# Fitting a small helical binder to a charged, aromatic surface

How can a small protein hold on to a surface where arginines and lysines crowd around tryptophans? Charged groups need partners when they lose their water, while aromatic rings favor nonpolar cover. That was the problem posed by this site on a retron-type RNA-directed DNA polymerase from Pseudomonadota. All structures and binding effects here were computed, and none was measured.

The target sequence, possibly a single domain, was: MARPWKRKFLGYAITIYRKETRVRAAPESLRRLMDRVRELLRKGRGRSLPHTIEVLNPVLRGWANYFRLTANMRTLDELDWWLRRKLRCLLWRQWKTPKTRERRLISLGLRPERAWKSSVNGRGPWWNSASKHMNQAVPTLYFVKMGLVSLRSTVQGLQRIN

The starting minibinder, 78 residues long, was: QDEDELIKFLADEILDMLKENDFFFAGFSYKEIKKIVKEVLKEADDDASTDDLKDLVEDFLILFLFFGGHEDFLKFFQ

Structure prediction before any mutation:
């Protein structure tokens, strides 16, 4: 059974769709994407990042194909940012202890004093996943090299082909 | 009660994160963020961590950016 909050949100999204004729009423589809990503990351907390990307990519490609006509590129950029942030959060959680976090950050290019300070900053995984030290250690290029699908690039490619 | 303090804490944390990510900044006011936090708290599982709550609030903010103006979004939570 859907929660009342989810039904309220769906009602709002349908209203926005009707007012914005260029939006193809994909609020359920976007919510399903976000719920699927949350579920995959929750269930797969022990998975390696490459394996997580392997599981995630088909979901991202399928959604991009469905939603290719309705989103602007800035919004897709923000979804790509959101995805990278979820994956950085996964890594931070997997690194479990400040000592492990320090060592991982050093191995990813941070200076030792900054790596330690970042590892003991008292903030949770959610905050650290968006932090400057995590963005530096695990930048966009890191995910590109691992083959993470970009929603922006996929939609843009689909629109060029028709 | 402590719920008001939790709302303030969560809203402060969300605003702090948005300020650290200028690329992602969408102009959300503190009042708007607090309202989203309040709605999330009404529907959250009793055992949800503050990290889980912030993650869910962020998902709402993303959906809001996708579907238009935040003032219209908040109107439908009334």
């Amino acid at each position: 059974m859907a929660r009342p909050w989810k039904r309220k949100f769906l009602g709002y999204a349908i209203t926005i769709y009707r007012k914005e004729t260029r939006v193809r009423a994909a609020p359920e589809s976007l919510r399903r994407l976000m719920d699927r990503v949350r579920e995959l990351l929750r269930k797969g907390r022990g998975r390696s990042l490459p394996h997580t990307i392997e599981v995630l990519n088909p979901v991202l490609r399928g959604w991009a194909n469905y939603f290719r006509l309705t989103a602007n590129m800035r919004t897709l950029d923000e979804l790509d940012w959101w995805l990278r942030r979820k994956l950085r959060c996964l890594l931070w959680r997997q690194w479990k202890t400040p000592k492990t976090r320090e060592r991982r950050l050093i191995s990813l290019g941070l200076r030792p004093e900054r790596a330690w300070k970042s590892s003991v900053n008292g903030r949770g995984p959610w905050w650290n996943s968006a932090s400057k030290h995590m963005n530096q250690a695990v930048p966009t290029l890191y995910f590109v090299k691992m083959g993470l699908v970009s929603l922006r690039s996929t939609v843009q490619g689909l629109q060029r082909i028709n | 009660q402590d719920e008001d303090e939790l709302i303030k804490f969560l809203a402060d944390e969300i605003l702090d994160m948005l300020k650290e990510n200028d690329f992602f900044f969408a102009g959300f006011s503190y009042k708007e963020i607090k309202k989203i936090v309040k709605e999330v708290l009404k529907e959250a599982d009793d055992d949800a961590s503050t990290d889980d709550l912030k993650d869910l609030v962020e998902d709402f903010l993303i959906l809001f950016l996708f579907f238009g103006g935040h003032e219209d979004f908040l109107k439908f939570f009334q």

Binder helix 1 lay against the target's W81, R123 and W126, while helix 3 ran past its R93, W82, R38 and L30. Each mutant was built from, and compared with, the best design so far, which we will call the incumbent.

## Helix 3 and its flanks

The first mutant combined I62→Y, L65→Y and E71→G, and was computed to be favorable. On helix 3, Y62 kept the isoleucine's contacts with target M34 and W82 and added W81. Where L65 had only grazed target E78, Y65 hydrogen-bonded to it and to R74. Loop position 71 made no lasting contact either way. The tyrosines plausibly suited this mixed patch by offering both rings and hydroxyls, and all three substitutions were carried forward.

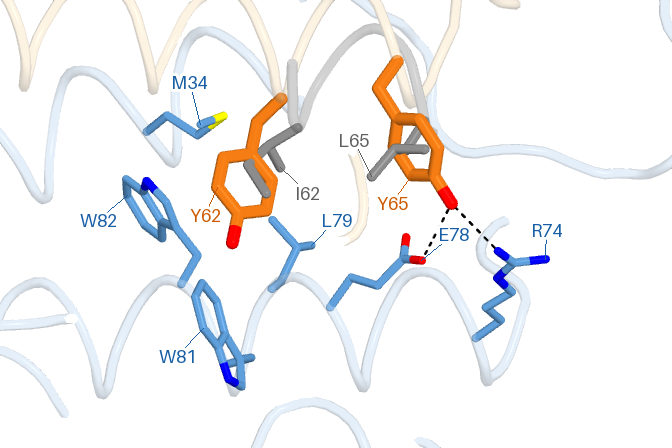
I62→Y and L65→Y, with old side chains gray, new ones orange, and target residues including R74, E78, W81 and W82 blue. The close-ups each come from a single predicted structure, whose polar contacts are dashed; the text follows the consensus of the predictions, so the two can differ.

E39→L with K54→F was computed to be neutral, so the incumbent stayed. Position 39, on helix 2, lost a glancing contact with target W5. On helix 3, F54 rested against target W126 as the lysine had, suggesting that lysine's hydrocarbon stem already gave adequate cover.

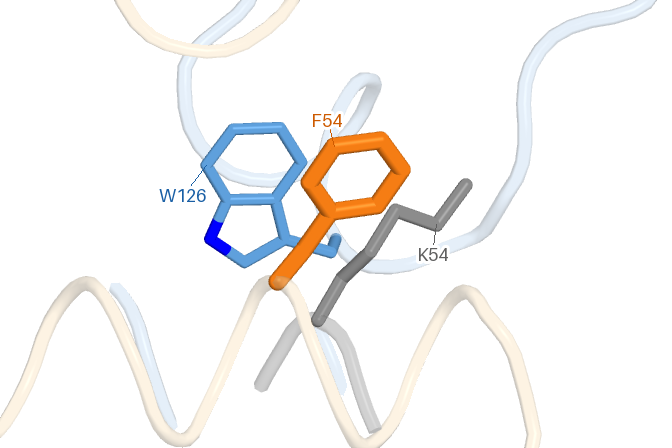
K54→F beside target W126.

For A44→Q and F67→M, the computed effect was also neutral, and neither was kept. Q44, in a loop, merely brushed target W5. On helix 3, M67 retained target A13 and P27 but gave up A26 and L30, so the ring there appeared dispensable.

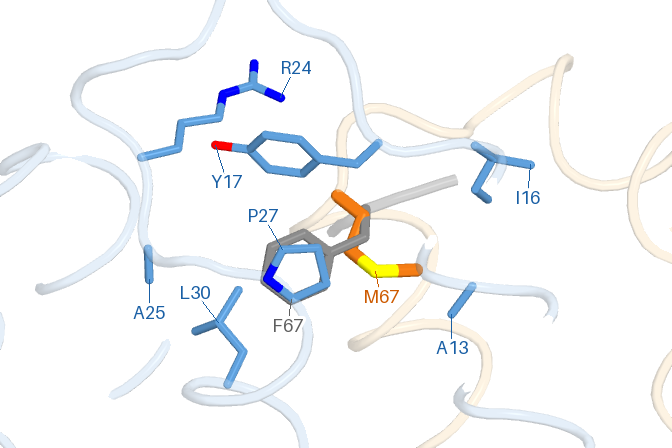
F67→M near target A13, P27 and L30.

I14→A, F67→I and F73→V were together computed to be strongly unfavorable. In the incumbent, I14 on helix 1 had touched target W126, F67 had covered the patch around target P27, and F73 on helix 4 had made a backbone hydrogen bond to target Y12. The mutant could not be placed reliably. Shrinking several nonpolar side chains may have removed too much packing.

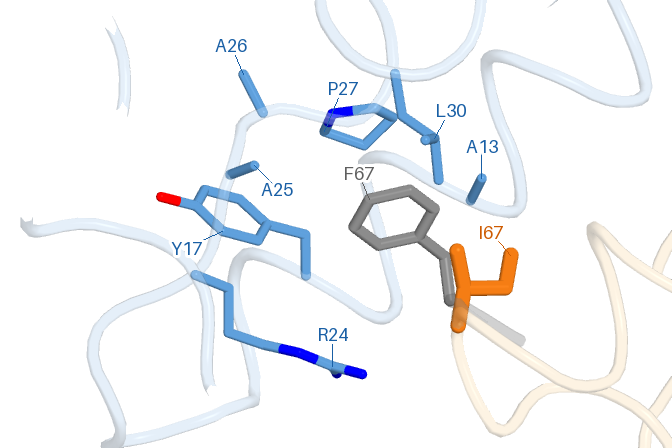
F67→I laid onto the earlier pose, near target A13, A26, P27 and L30.

The pairing of E13→M and Y65→Q was likewise computed to be strongly unfavorable, with no dependable bound structure. Methionine could not replace the salt bridge from binder E13, on helix 1, to target R123. Glutamine lacked the ring that had presented Y65's hydroxyl to target R74 and E78. Either loss could have mattered.

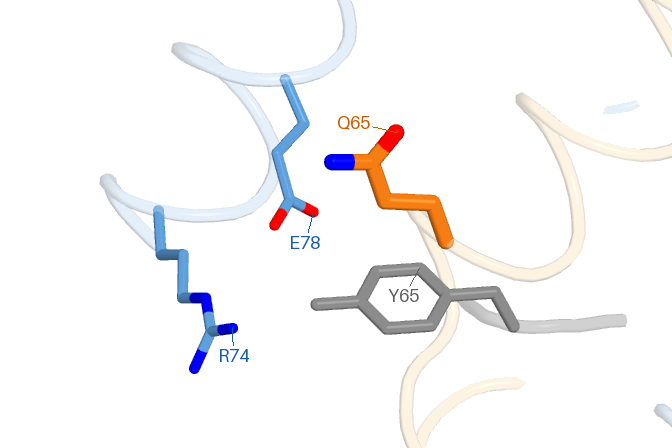
Y65→Q laid onto the earlier pose, beside target R74 and E78.

## The patches around target P27 and W127

L63→F with F67→S was computed to be favorable, and this mutant became the incumbent. On helix 3, F63 kept target L30, R31 and M34 while exchanging F9 for P27. The small S67 touched only P27. The binder shifted, its F64 moving from target Y12 to A13. Moving the ring one helical turn may have fitted this largely nonpolar patch better, though the substitutions were not tested separately.

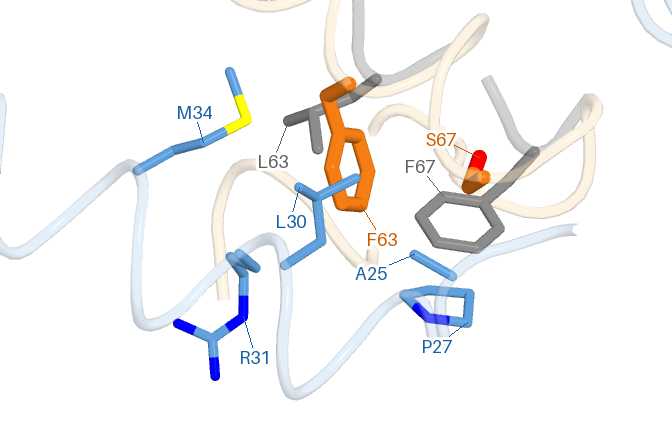
L63→F and F67→S near target P27, L30, R31 and M34, with the old binder laid onto the new pose.

Next came N21→F and E58→S, computed to be strongly favorable. On helix 1, N21 had scarcely reached target A130, whereas F21 lay against W127, A130 and S131. On helix 3, S58 gave up the glutamate's salt bridge to target R85 but still hydrogen-bonded to W126, now also nestling against it. The binder moved again, bringing its G27, F28 and E32 to target R18. Added aromatic burial and a closer fit could both have contributed, and both substitutions were retained.

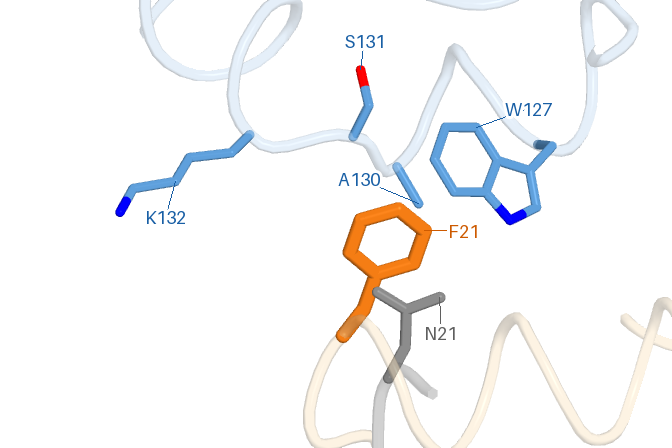
N21→F beside target W127, A130, S131 and K132.

## The central tryptophans and their basic rim

K54→I and Y62→L were computed to be strongly unfavorable. I54 still met target W126, but L62 kept only W82, losing the tyrosine's contact with W81 and its hydrogen bond to R85. The binder also shifted and released target R18. Leucine probably offered too little for a site that was both aromatic and polar, although I54 could have shared the blame.

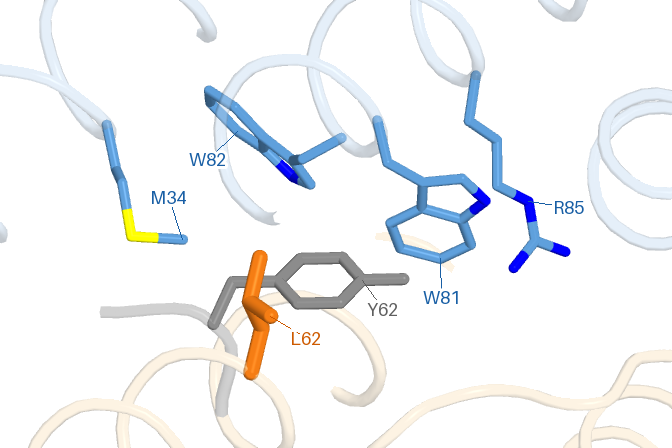
Y62→L among target M34, W81, W82 and R85.

A mutant carrying F23→P, D52→E and L56→Q was computed to be highly unfavorable, and its placement was uncertain. Loop residue F23 had leaned on target W81. On helix 3, D52 had paired with target R45, and L56 had skimmed R38. Proline removed a ring and constrained the backbone, making it a reasonable suspect, but the longer acid or the new amide might also have fitted poorly.

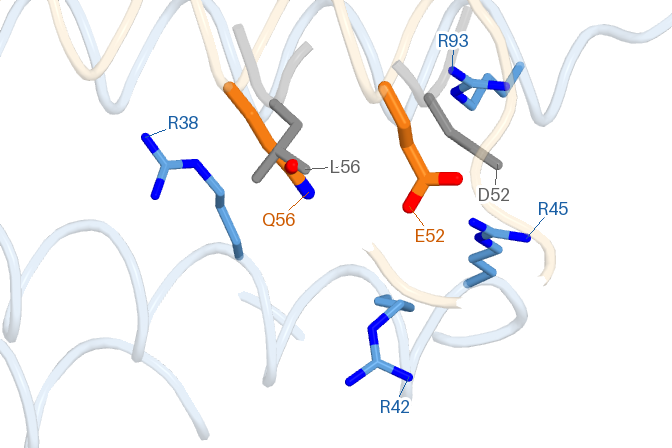
D52→E and L56→Q near target R38, R42, R45 and R93.

A strongly unfavorable result was also computed for D55→V with Y62→R, which yielded no trustworthy pose. Binder D55, on helix 3, had formed salt bridges with target R38 and K86, and Y62 had contacted W81, W82 and R85. Removing an acid and adding a positive charge probably worked against this basic surface.

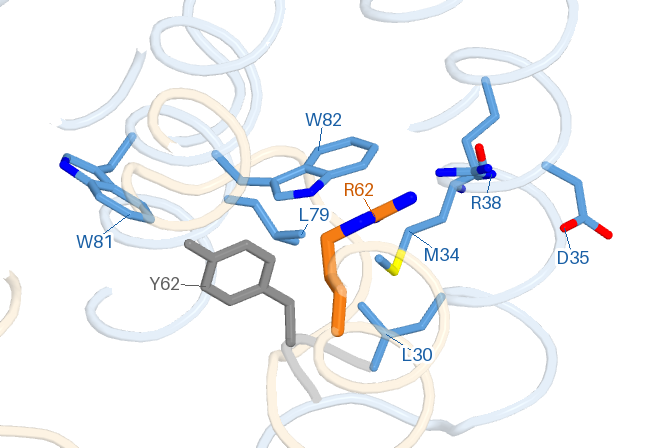
Y62→R laid onto the earlier pose, near target M34, R38, W81 and W82.

D4→E, Y30→L and D55→E were computed to be unfavorable. Binder positions 4 and 30, on helices 1 and 2, had no stable target contact before or after. E55 kept target K86 and W126 but traded R38 for R93, and in the shifted pose binder D16 lost target R123. Side-chain length may have mattered as well as charge, though effects on the binder's fold remained possible.

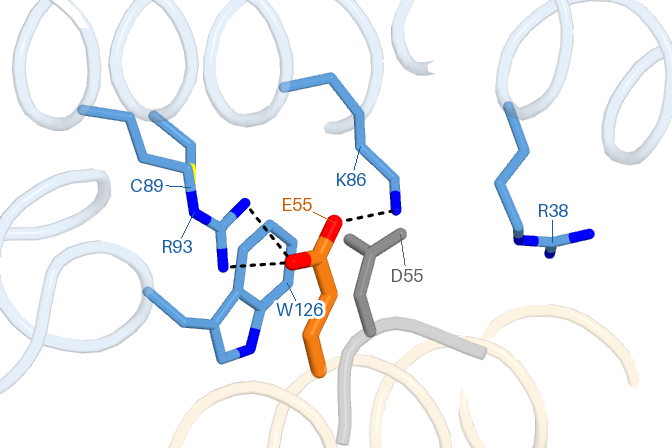
D55→E among target R38, K86, R93 and W126.

With S58→H and K75→P, the computed outcome was strongly unfavorable, and no reliable complex emerged. S58 had hydrogen-bonded to target W126, while K75 had only grazed target P27 and R31. Histidine's rigid ring might have crowded the tryptophan, or proline might have disrupted helix 4.

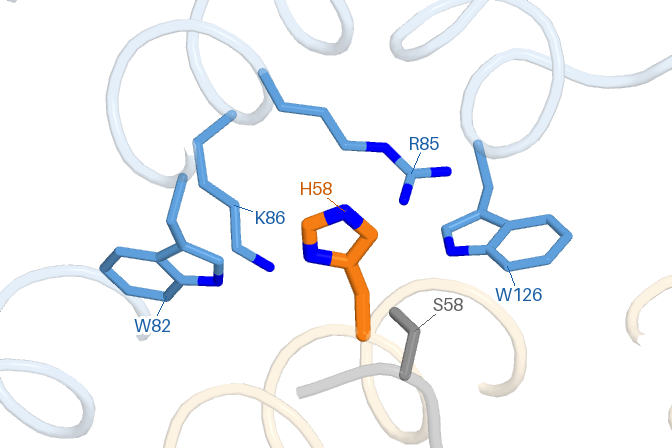
S58→H laid onto the earlier pose, among target W82, R85, K86 and W126.

## From target P27 across to R123

F63→I together with S67→I was computed to be strongly unfavorable, leaving the binding geometry unresolved. F63 had covered target P27, L30, R31 and M34, with S67 lightly touching the patch's edge. Isoleucine branches close to the backbone, and may have matched neither the ring's reach nor the serine's compactness.

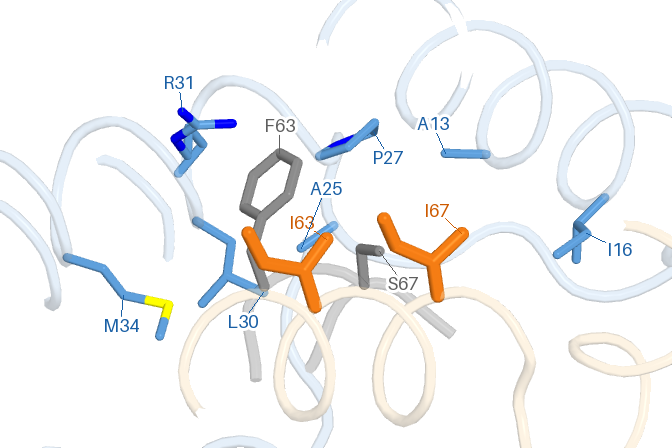
F63→I and S67→I near target P27, L30, R31 and M34.

E13→L and D59→N gave a mutant computed to be highly unfavorable, again without a credible pose. Binder E13 had paired with target R123. D59, on helix 3, had bridged target R38 and K86 and hydrogen-bonded to W82. Asparagine preserved roughly the shape of aspartate, but both substitutions erased negative charges, which was the likeliest explanation.

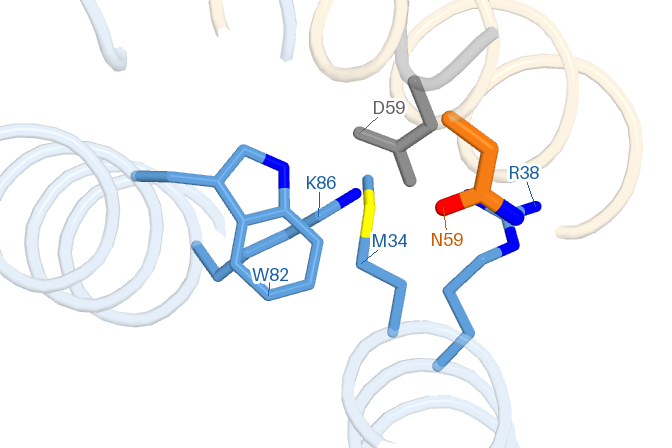
D59→N laid onto the earlier pose, among target M34, R38, W82 and K86.

The effect of M17→Y with Y65→E was computed to be strongly unfavorable. On helix 1, Y17 preserved the methionine's contacts with target R85 and W126 and added A130. E65, however, put a negative charge beside target E78, where the tyrosine had made a hydrogen bond. The binder shifted, losing contacts with target R18 and R123. Repulsion was a plausible cause, although the bulkier Y17 could not be cleared.

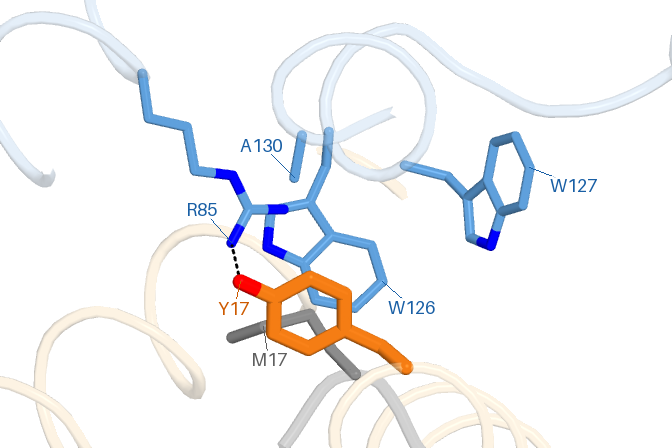
M17→Y beside target R85, W126, W127 and A130.

F63→L and F76→L were computed to be unfavorable. L63 held target L30, R31 and M34 but lost P27, while position 76, on helix 4, lost its faint touch on R31. The pose changed, and contacts with target R18 fell away. This was consistent with a preference for a ring at 63, without isolating it.

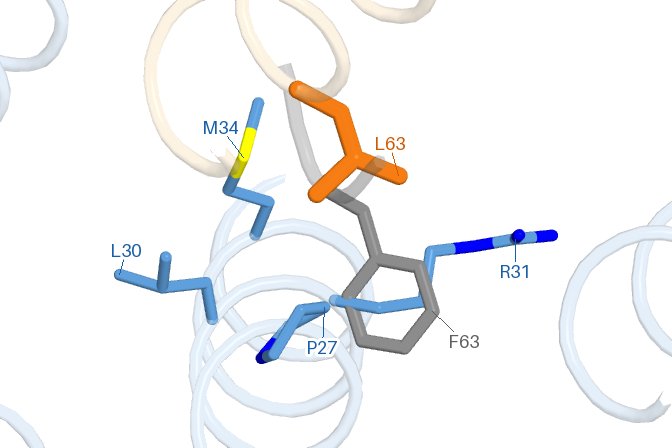
F63→L against target P27, L30, R31 and M34.

## The whole interface

The best design overall carried N21→F, E58→S, I62→Y, L63→F, L65→Y, F67→S and E71→G. It was computed to be far more favorable than the start, with a confidently predicted interface.

Its sequence was: QDEDELIKFLADEILDMLKEFDFFFAGFSYKEIKKIVKEVLKEADDDASTDDLKDLVSDFLYFFYFSGGHGDFLKFFQ

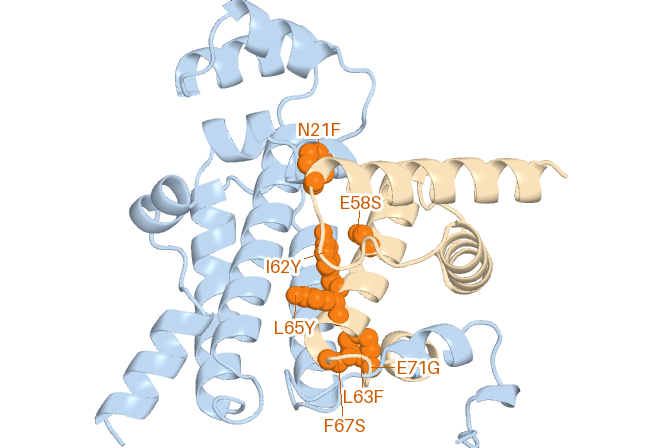
The final complex, with the target pale blue, the binder pale orange, and side chains that differ from the start as orange spheres.

What, then, did this target want? The predictions favored acids facing its basic residues: binder E13 and D16 at R123, D51 at R93, D52 at R45, and the short D55 and D59 at R38 and K86. They also favored nonpolar cover, with binder I14 and M17 on target W126, F21 on W127, F23 on W81, and F63 and F66 around L30. Tyrosines at binder positions 62 and 65 combined packing with hydrogen bonding, and small serines at 58 and 67 accompanied the new phenylalanines.

The predictions disfavored mutants that neutralized interface acids, stripped rings from 62, 63 or 65, set like charges together, or put proline at 23 or 75 or isoleucine at 67. Because the substitutions came in groups, these preferences remained inferences, but together they pointed to a binder that covered the tryptophans and met the positive charges around them with carboxylates.